Q: What is the target?

A: It is immunity protein 10 of a polymorphic toxin system from Undibacterium, or possibly one domain of it.

Q: Where does the binder sit?

A: The binder, a nanobody, covers a site made of helix, strand and loop, with exposed hydrophobic side chains amid many acidic ones. All structures and binding effects described here come from prediction, with no laboratory measurement behind them.

Q: Here is the target: MIIQFSASEAAMDTEYETVTTGVTNGEEYLLFQRHEIHGDEDDTGVYIEYQDQCQAGENIVASVSLSRNLLTVILAAPLYQRKEISSFEICLNISDAQFTALRQGLEFTFWDRMDQLLIVE

And here is the starting nanobody: EVQLVESGGGLVQPGGSLRLSCAASGSIRRIYITAWYRQAPGKGRELVAGILGERYINYADSVKGRFTISRDNAKNTLYLQMNSLRPEDTAVYYCAFMVKLRDSTPPTFYWGQGTLVTVSS

Backbone model:
């Protein structure tokens, strides 16, 4: 199953030693998280969440493709719930500043697995 | 803005050593990631070694035990000591700094122009 929605906002947030990157239209959201590791904490990798903490997973993203107007996410393994979801196609109706924040947040999120991230432009 | 100046590449025989340097100019408020990536012809860009925050180091499996990443925070200079070089290490090596220049701006990836490392007999 492919989840499709249009996003009107995108953001990157750097609070609580976590970089959170997400897109939303106020009703639906998709977000990623990656820890800023300080000290001897283990890296848990890439976290993705759709709408609910129960619709989430760690290290389950196969690839992300980002262009100015489209975010595509393909899963390699299912979310904890809603296991029928295999991918996301999100139209981006966001400002240039929000697009820059989205791109930079994804670059941090995939910093050690950049082959999973394609920036089109 | 930040400018990255890479040096230390070149031609070397198998079993040899090289030391790459990447000096960052500009005022850096906070470092998120400093890393070396490489790209061989016809392949995607891959992480070689990176430092997340102050001390979390991640090495690609193919270079563990042979390469050592380090950073001089006083000089904002990133190093890669490459020992026991092999022909498969031949690539263009890129340094990257993901940094915040001011509290009010998002963290941003800055990339070097690349330095060629050729390992051949």
């Amino acid at each position: 199953m492919i989840i499709q929605f249009s996003a009107s906002e995108a953001a990157m947030d750097t609070e609580y030693e976590t970089v959170t990157t997400g897109v939303t239209n106020g009703e639906e959201y998709l977000l990623f998280q990656r820890h800023e590791i300080h000290g001897d904490e283990d890296d848990t990798g890439v976290y993705i969440e759709y709408q609910d903490q129960c619709q989430a997973g760690e290290n389950i993203v196969a690839s992300v493709s980002l262009s100015r107007n489209l975010l595509t996410v393909i899963l390699a393994a299912p979310l904890y719930q809603r296991k029928e979801i295999s991918s996301f196609e999100i139209c981006l109706n966001i400002s240039d500043a929000q697009f820059t924040a989205l791109r930079q947040g994804l670059e941090f999120t995939f910093w050690d697995r950049m082959d999973q991230l394609l920036i089109v432009e | 803005e930040v400018q990255l100046v890479e040096s230390g590449g070149g031609l070397v025989q198998p079993g040899g050593s090289l030391r790459l340097s990447c000096a960052a100019s500009g005022s850096i408020r906070r470092i998120y990631i400093t890393a070396w990536y490489r790209q061989a012809p016809g392949k995607g860009r891959e992480l070689v070694a990176g430092i997340l925050g102050e001390r979390y180091i991640n090495y690609a499996d193919s270079v563990k035990g042979r390469f050592t990443i380090s950073r001089d925070n006083a000089k904002n200079t990133l190093y890669l000591q490459m020992n026991s070089l092999r022909p498969e290490d031949t690539a263009v090596y890129y340094c990257a700094f993901m940094v915040k220049l001011r509290d009010s701006t998002p963290p941003t990836f800055y990339w070097g122009q690349g330095t060629l490392v050729t390992v051949s007999s």

Numbering runs sequentially along each chain, with no antibody scheme. Substitutions are always in the binder. What does methionine 98 to phenylalanine do?

A: Predicted binding is about unchanged. In CDR3, either side chain rests against the target's Phe108, so the ring appears to add little. The starting sequence remains the working design.

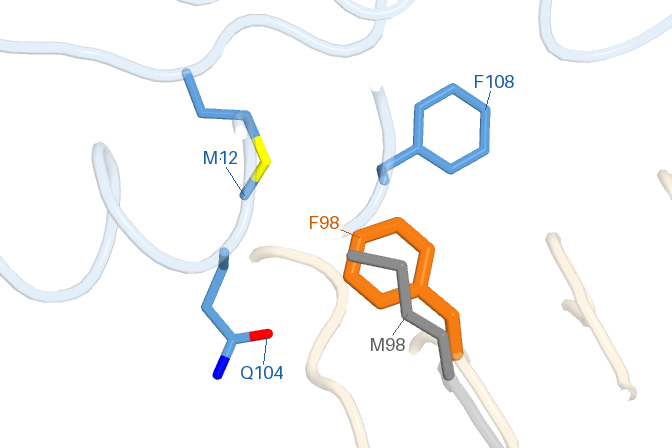
Methionine 98 to phenylalanine near target Met12, Gln104 and Phe108, with the old side chain gray, the new one orange and target residues blue. Each close-up shows one of several predicted models, with close polar atoms joined by dashes; the text counts only contacts that most of the models share.

Q: What about proline 106 to asparagine?

A: That brings a large predicted gain. The CDR3 proline only grazes the target's Met12, whereas asparagine settles against it. Removing proline's backbone constraint may let the loop fit more closely. Asn106 joins the working design.

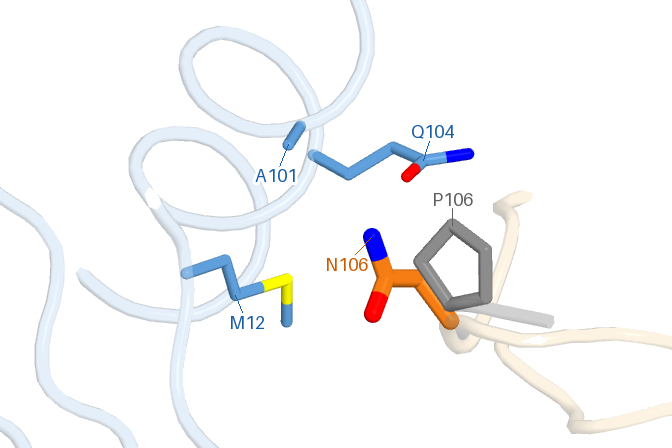
Proline 106 to asparagine, with target Met12, Ala101 and Gln104.

Q: How does a candidate fare with leucine 52 to alanine, tyrosine 56 to leucine and proline 107 to glutamate?

A: It ranks far worse and is dropped. In CDR2, Ala52 no longer reaches the target's Phe108, and Leu56 gives up target Ile37 and Asp43 for a faint touch on Gly39. In CDR3, Glu107 hydrogen-bonds to target Thr14 but leaves Met12 and brings its negative charge near Glu36, which loses its salt bridge to the binder's Arg30. Any of these changes could contribute.

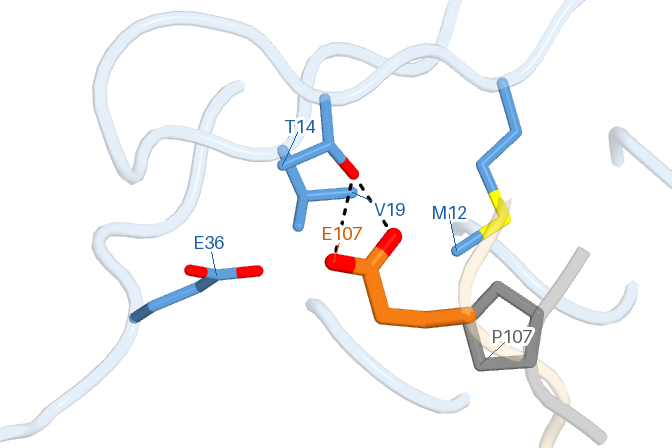
Proline 107 to glutamate, with target Met12, Thr14, Val19 and Glu36.

Q: And arginine 30 to histidine, isoleucine 33 to phenylalanine and leucine 52 to methionine?

A: Computed binding goes down sharply, so the working design stands. No reliable placement of the binder emerges, leaving only the old contacts to go on. In CDR1, Arg30 pairs with the target's Glu36, a job that mostly neutral histidine is poorly suited to. Ile33 and Leu52 both meet target Phe108 and Trp111, where different shapes may not fit. The effects cannot be separated.

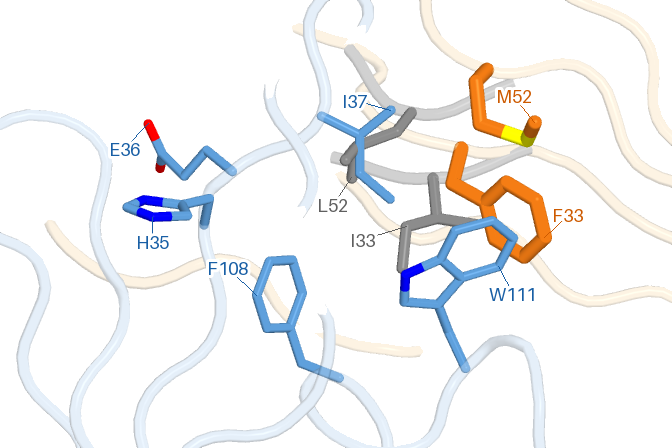
Leucine 52 to methionine and isoleucine 33 to phenylalanine, with target Ile37, Phe108 and Trp111.

Q: What happens with leucine 52 to glutamate alone?

A: It is a predicted loss, and leucine stays. Glutamate still touches the target's Ile37 and Trp111, but loses Phe108 and sits near the like-charged Asp43. Hydrogen bonds form and break elsewhere too. A carboxylate is probably a poor match for a hydrophobic patch with an acidic rim.

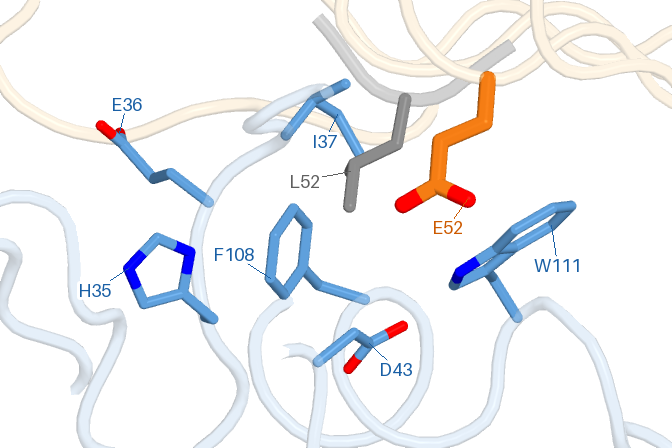
Leucine 52 to glutamate, with target Ile37, Asp43, Phe108 and Trp111.

Q: Suppose leucine 52 to threonine comes with threonine 105 to glutamate and phenylalanine 109 to methionine?

A: The candidate ranks worse and is set aside. Thr52 keeps the target's Trp111 but loses Ile37 and Phe108. In CDR3, Met109 keeps target Met114 but loses Glu107, while position 105 has no lasting contact before or after. The binder also shifts, pulling its Tyr32 and Ile33 off target Phe108. Poorer hydrophobic coverage may be the cost, though no single substitution can be blamed.

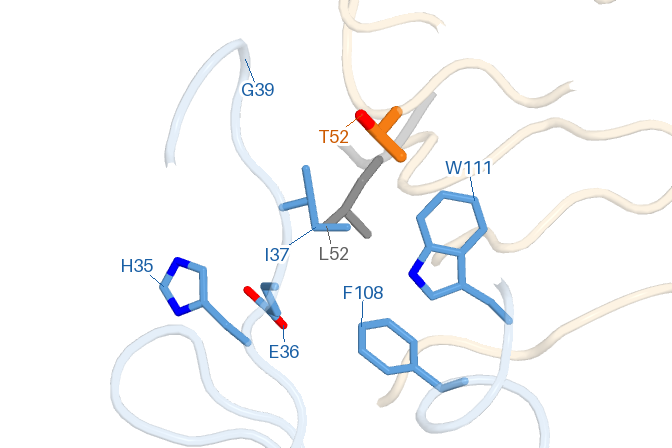
Leucine 52 to threonine, with target Ile37, Phe108 and Trp111.

Q: What does tyrosine 56 to phenylalanine do?

A: It produces a large predicted loss, with no dependable binding arrangement, so tyrosine is retained. Tyr56 lies against the target's Ile37 and Asp43. Only its hydroxyl is removed, which suggests that a polar tip matters beside the aspartate, but the contacts do not establish why the effect is so large.

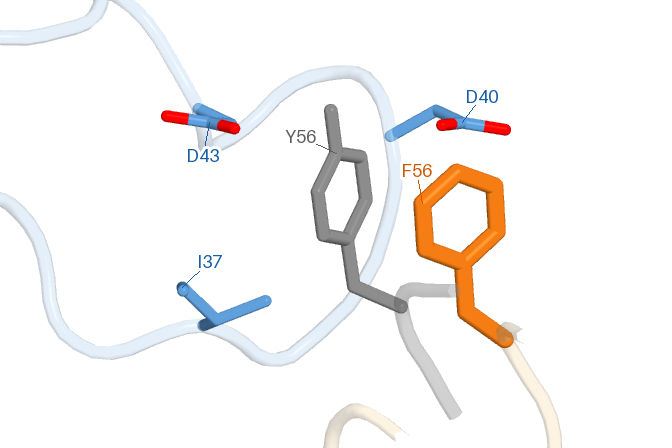
Tyrosine 56 to phenylalanine, with target Ile37, Asp40 and Asp43.

Q: And phenylalanine 109 to tyrosine?

A: This ranks far worse, and the working design is unchanged. The binder's Phe109 lies against the target's Glu107 and Met114, while the tyrosine version cannot be placed with confidence. A hydroxyl on the end of a rigid ring might be hard to accommodate here, but no new contacts are available to confirm that.

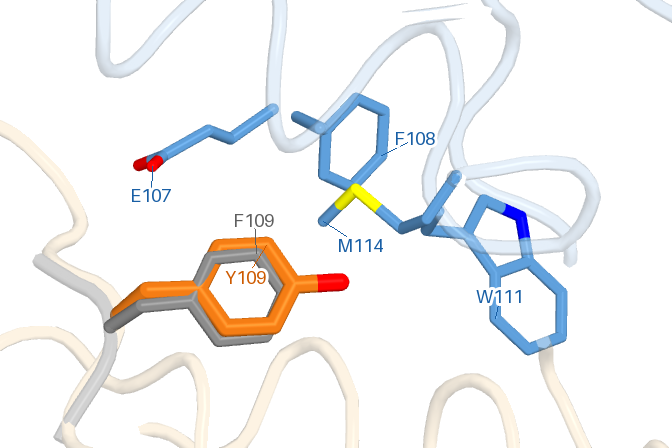
Phenylalanine 109 to tyrosine, with target Glu107, Phe108, Trp111 and Met114.

Q: How about asparagine 58 to lysine?

A: Computed binding goes up. In CDR2, asparagine touches the target's Trp111 and hydrogen-bonds to Asp112. Lysine keeps the Trp111 contact and forms salt bridges with both Asp43 and Asp112. Those attractions apparently outweigh having the target's positive Arg34 and Arg113 nearby. The working design now carries Lys58 and Asn106.

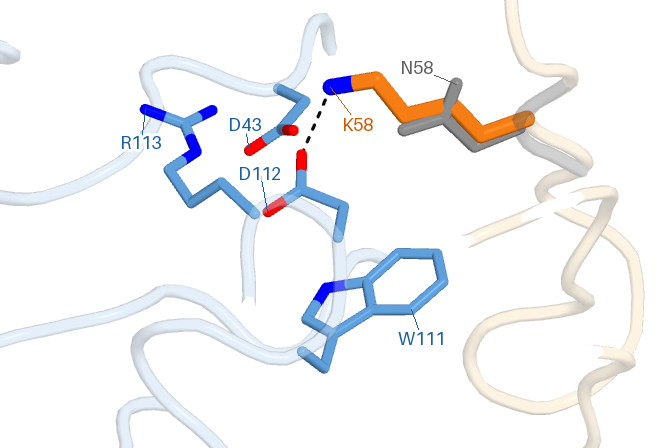
Asparagine 58 to lysine, with target Asp43, Trp111, Asp112 and Arg113.

Q: What comes of phenylalanine 109 to arginine?

A: The ranking holds about level. Arginine forms a salt bridge with the target's Glu107 but gives up Met114. Elsewhere, the binder's Met98 gains contact with target Glu107, and Leu52 loses target Trp111. It looks like an even trade of hydrophobic contact for charge pairing, and the working design keeps phenylalanine.

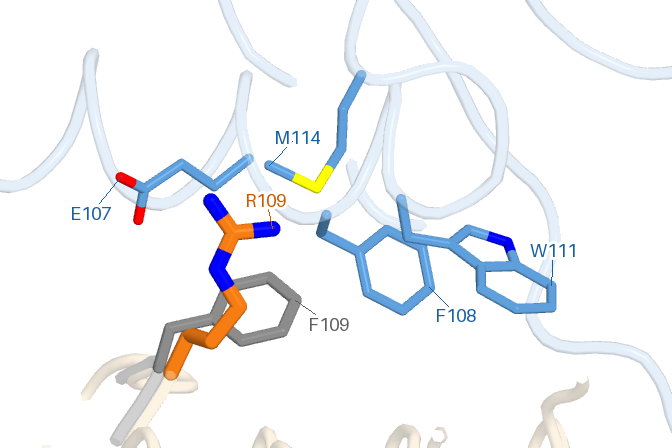
Phenylalanine 109 to arginine, with target Glu107, Phe108, Trp111 and Met114.

Q: And proline 107 to isoleucine?

A: A large predicted loss follows, so it is not adopted. Isoleucine touches the target's Met12, as proline does, and adds a backbone hydrogen bond to target Gln104. These contacts do not explain the drop.

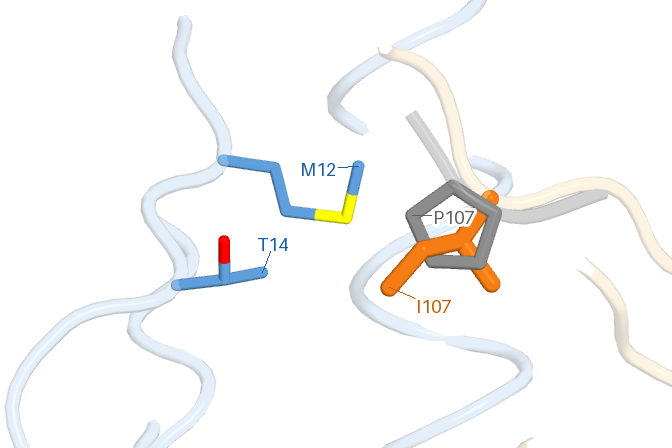
Proline 107 to isoleucine, with target Met12 and Thr14.

Q: What does leucine 52 to glutamate do now that Lys58 is present?

A: It again ranks worse, and leucine stays. Glutamate hydrogen-bonds to the backbone of the target's Ile37 and still touches Trp111, while the binder's Tyr56 gains a hydrogen bond to target Asp43. Yet position 52 loses target Phe108, as it does with alanine and threonine. The added polar bonds seem unable to replace leucine's hydrophobic fit.

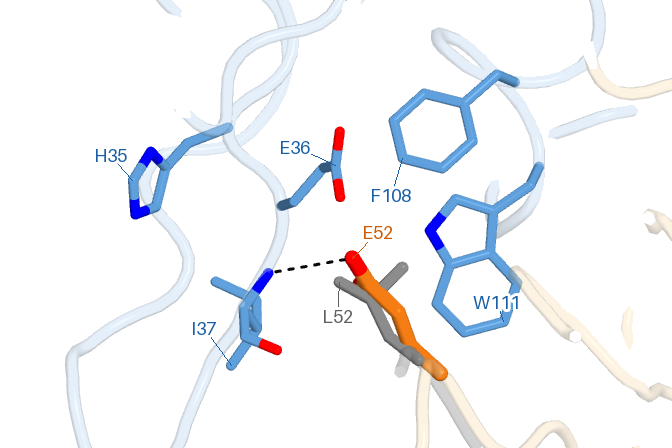
Leucine 52 to glutamate, with target Glu36, Ile37, Phe108 and Trp111.

Q: What about isoleucine 33 to methionine?

A: Computed binding falls steeply, and isoleucine is kept. Ile33 touches both Phe108 and Trp111 of the target, but methionine reaches only Trp111. The binder's Tyr32 also comes off Phe108, and Lys58 loses its salt bridge to target Asp43. Being hydrophobic is apparently not enough here: isoleucine's compact, branched shape may help seat the neighboring residues.

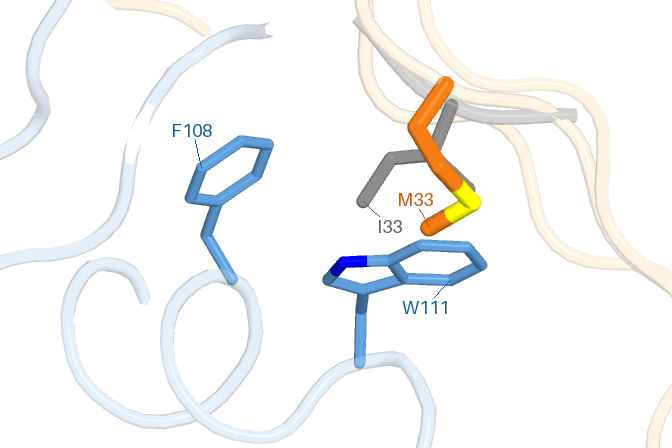
Isoleucine 33 to methionine, with target Phe108 and Trp111.

Q: How do serine 104 to glycine, proline 107 to isoleucine and phenylalanine 109 to arginine fare together?

A: They give a predicted gain, and all three enter the working design. Ile107 now spans the target's Met12, Thr14 and Phe108, and Arg109 trades target Met114 for a salt bridge with Glu107. The binder's Met98 gains target Trp111 as Leu52 loses it, and Lys100 meets target Thr14. Position 104, also in CDR3, has no stable contact as either residue.

Alone, Ile107 ranks far worse and Arg109 about level, so the benefit depends on the combination. Glycine may free the loop to seat them, but it is never tried alone.

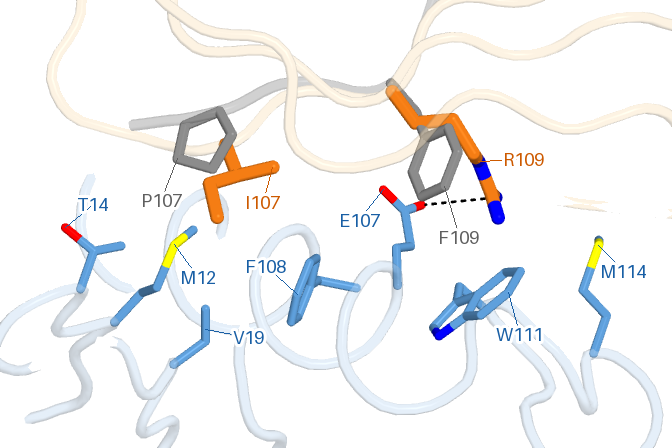
Proline 107 to isoleucine and phenylalanine 109 to arginine, with target Met12, Thr14, Glu107 and Phe108.

Q: And tyrosine 32 to valine?

A: That candidate ranks worse and is not carried forward. In CDR1, valine still touches the target's Glu36 and Phe108, but the surroundings change. The binder's Lys100 swaps a hydrogen bond to target Thr14 for a salt bridge with Glu36, Leu52 loses target Phe108, and Ile107 loses target Met12. The larger ring may support the packing around it.

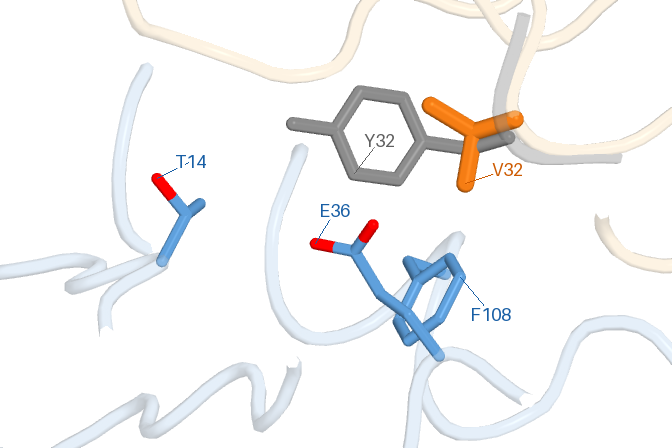
Tyrosine 32 to valine, with target Thr14, Glu36 and Phe108.

Q: Which design ranks best overall?

A: The one with Lys58, Gly104, Asn106, Ile107 and Arg109. It ranks far better than the start and has a confidently predicted interface, though whether it really binds is unknown.

Its sequence is: EVQLVESGGGLVQPGGSLRLSCAASGSIRRIYITAWYRQAPGKGRELVAGILGERYIKYADSVKGRFTISRDNAKNTLYLQMNSLRPEDTAVYYCAFMVKLRDGTNITRYWGQGTLVTVSS

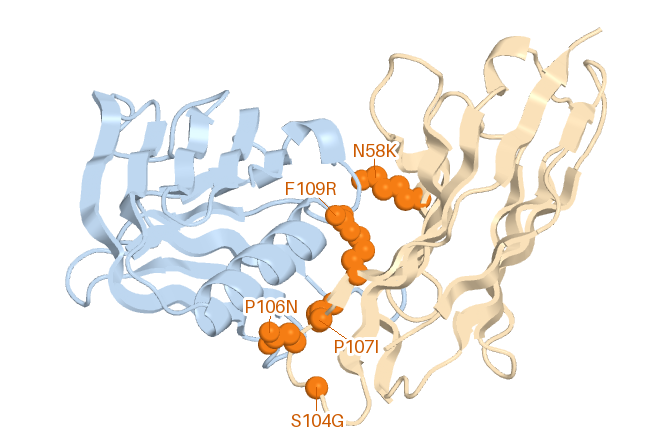
The whole final complex, with the target pale blue, the binder pale orange and side chains that differ from the start as orange spheres.

Q: So what does this target want from a binder?

A: The predictions favor close hydrophobic coverage of the target's Phe108, Trp111 and Ile37, supplied by the binder's Tyr32, Ile33, Leu52, Tyr56 and Met98. Shape matters, although position 98 also accepts phenylalanine. The nanobody framework helps, with Tyr37 and Leu47 meeting target Trp111 and the binder's own Trp111 meeting target Met114.

Around that core, they favor positive side chains facing the target's acids: Lys58 at Asp43 and Asp112, Arg30 at Glu36, and Arg109 at Glu107. In CDR3 they favor Asn106 beside target Met12 and Gln104, while Ile107 and Arg109 bring a predicted gain only as a set with Gly104.

The substitutions to avoid, by these predictions, are glutamate at binder position 52, methionine at 33, valine at 32, phenylalanine at 56, tyrosine at 109 and isoleucine at 107 on its own. Above all, they favor keeping target Phe108 covered, since extra hydrogen bonds or salt bridges repeatedly fail to rescue candidates that loosen their hold on it.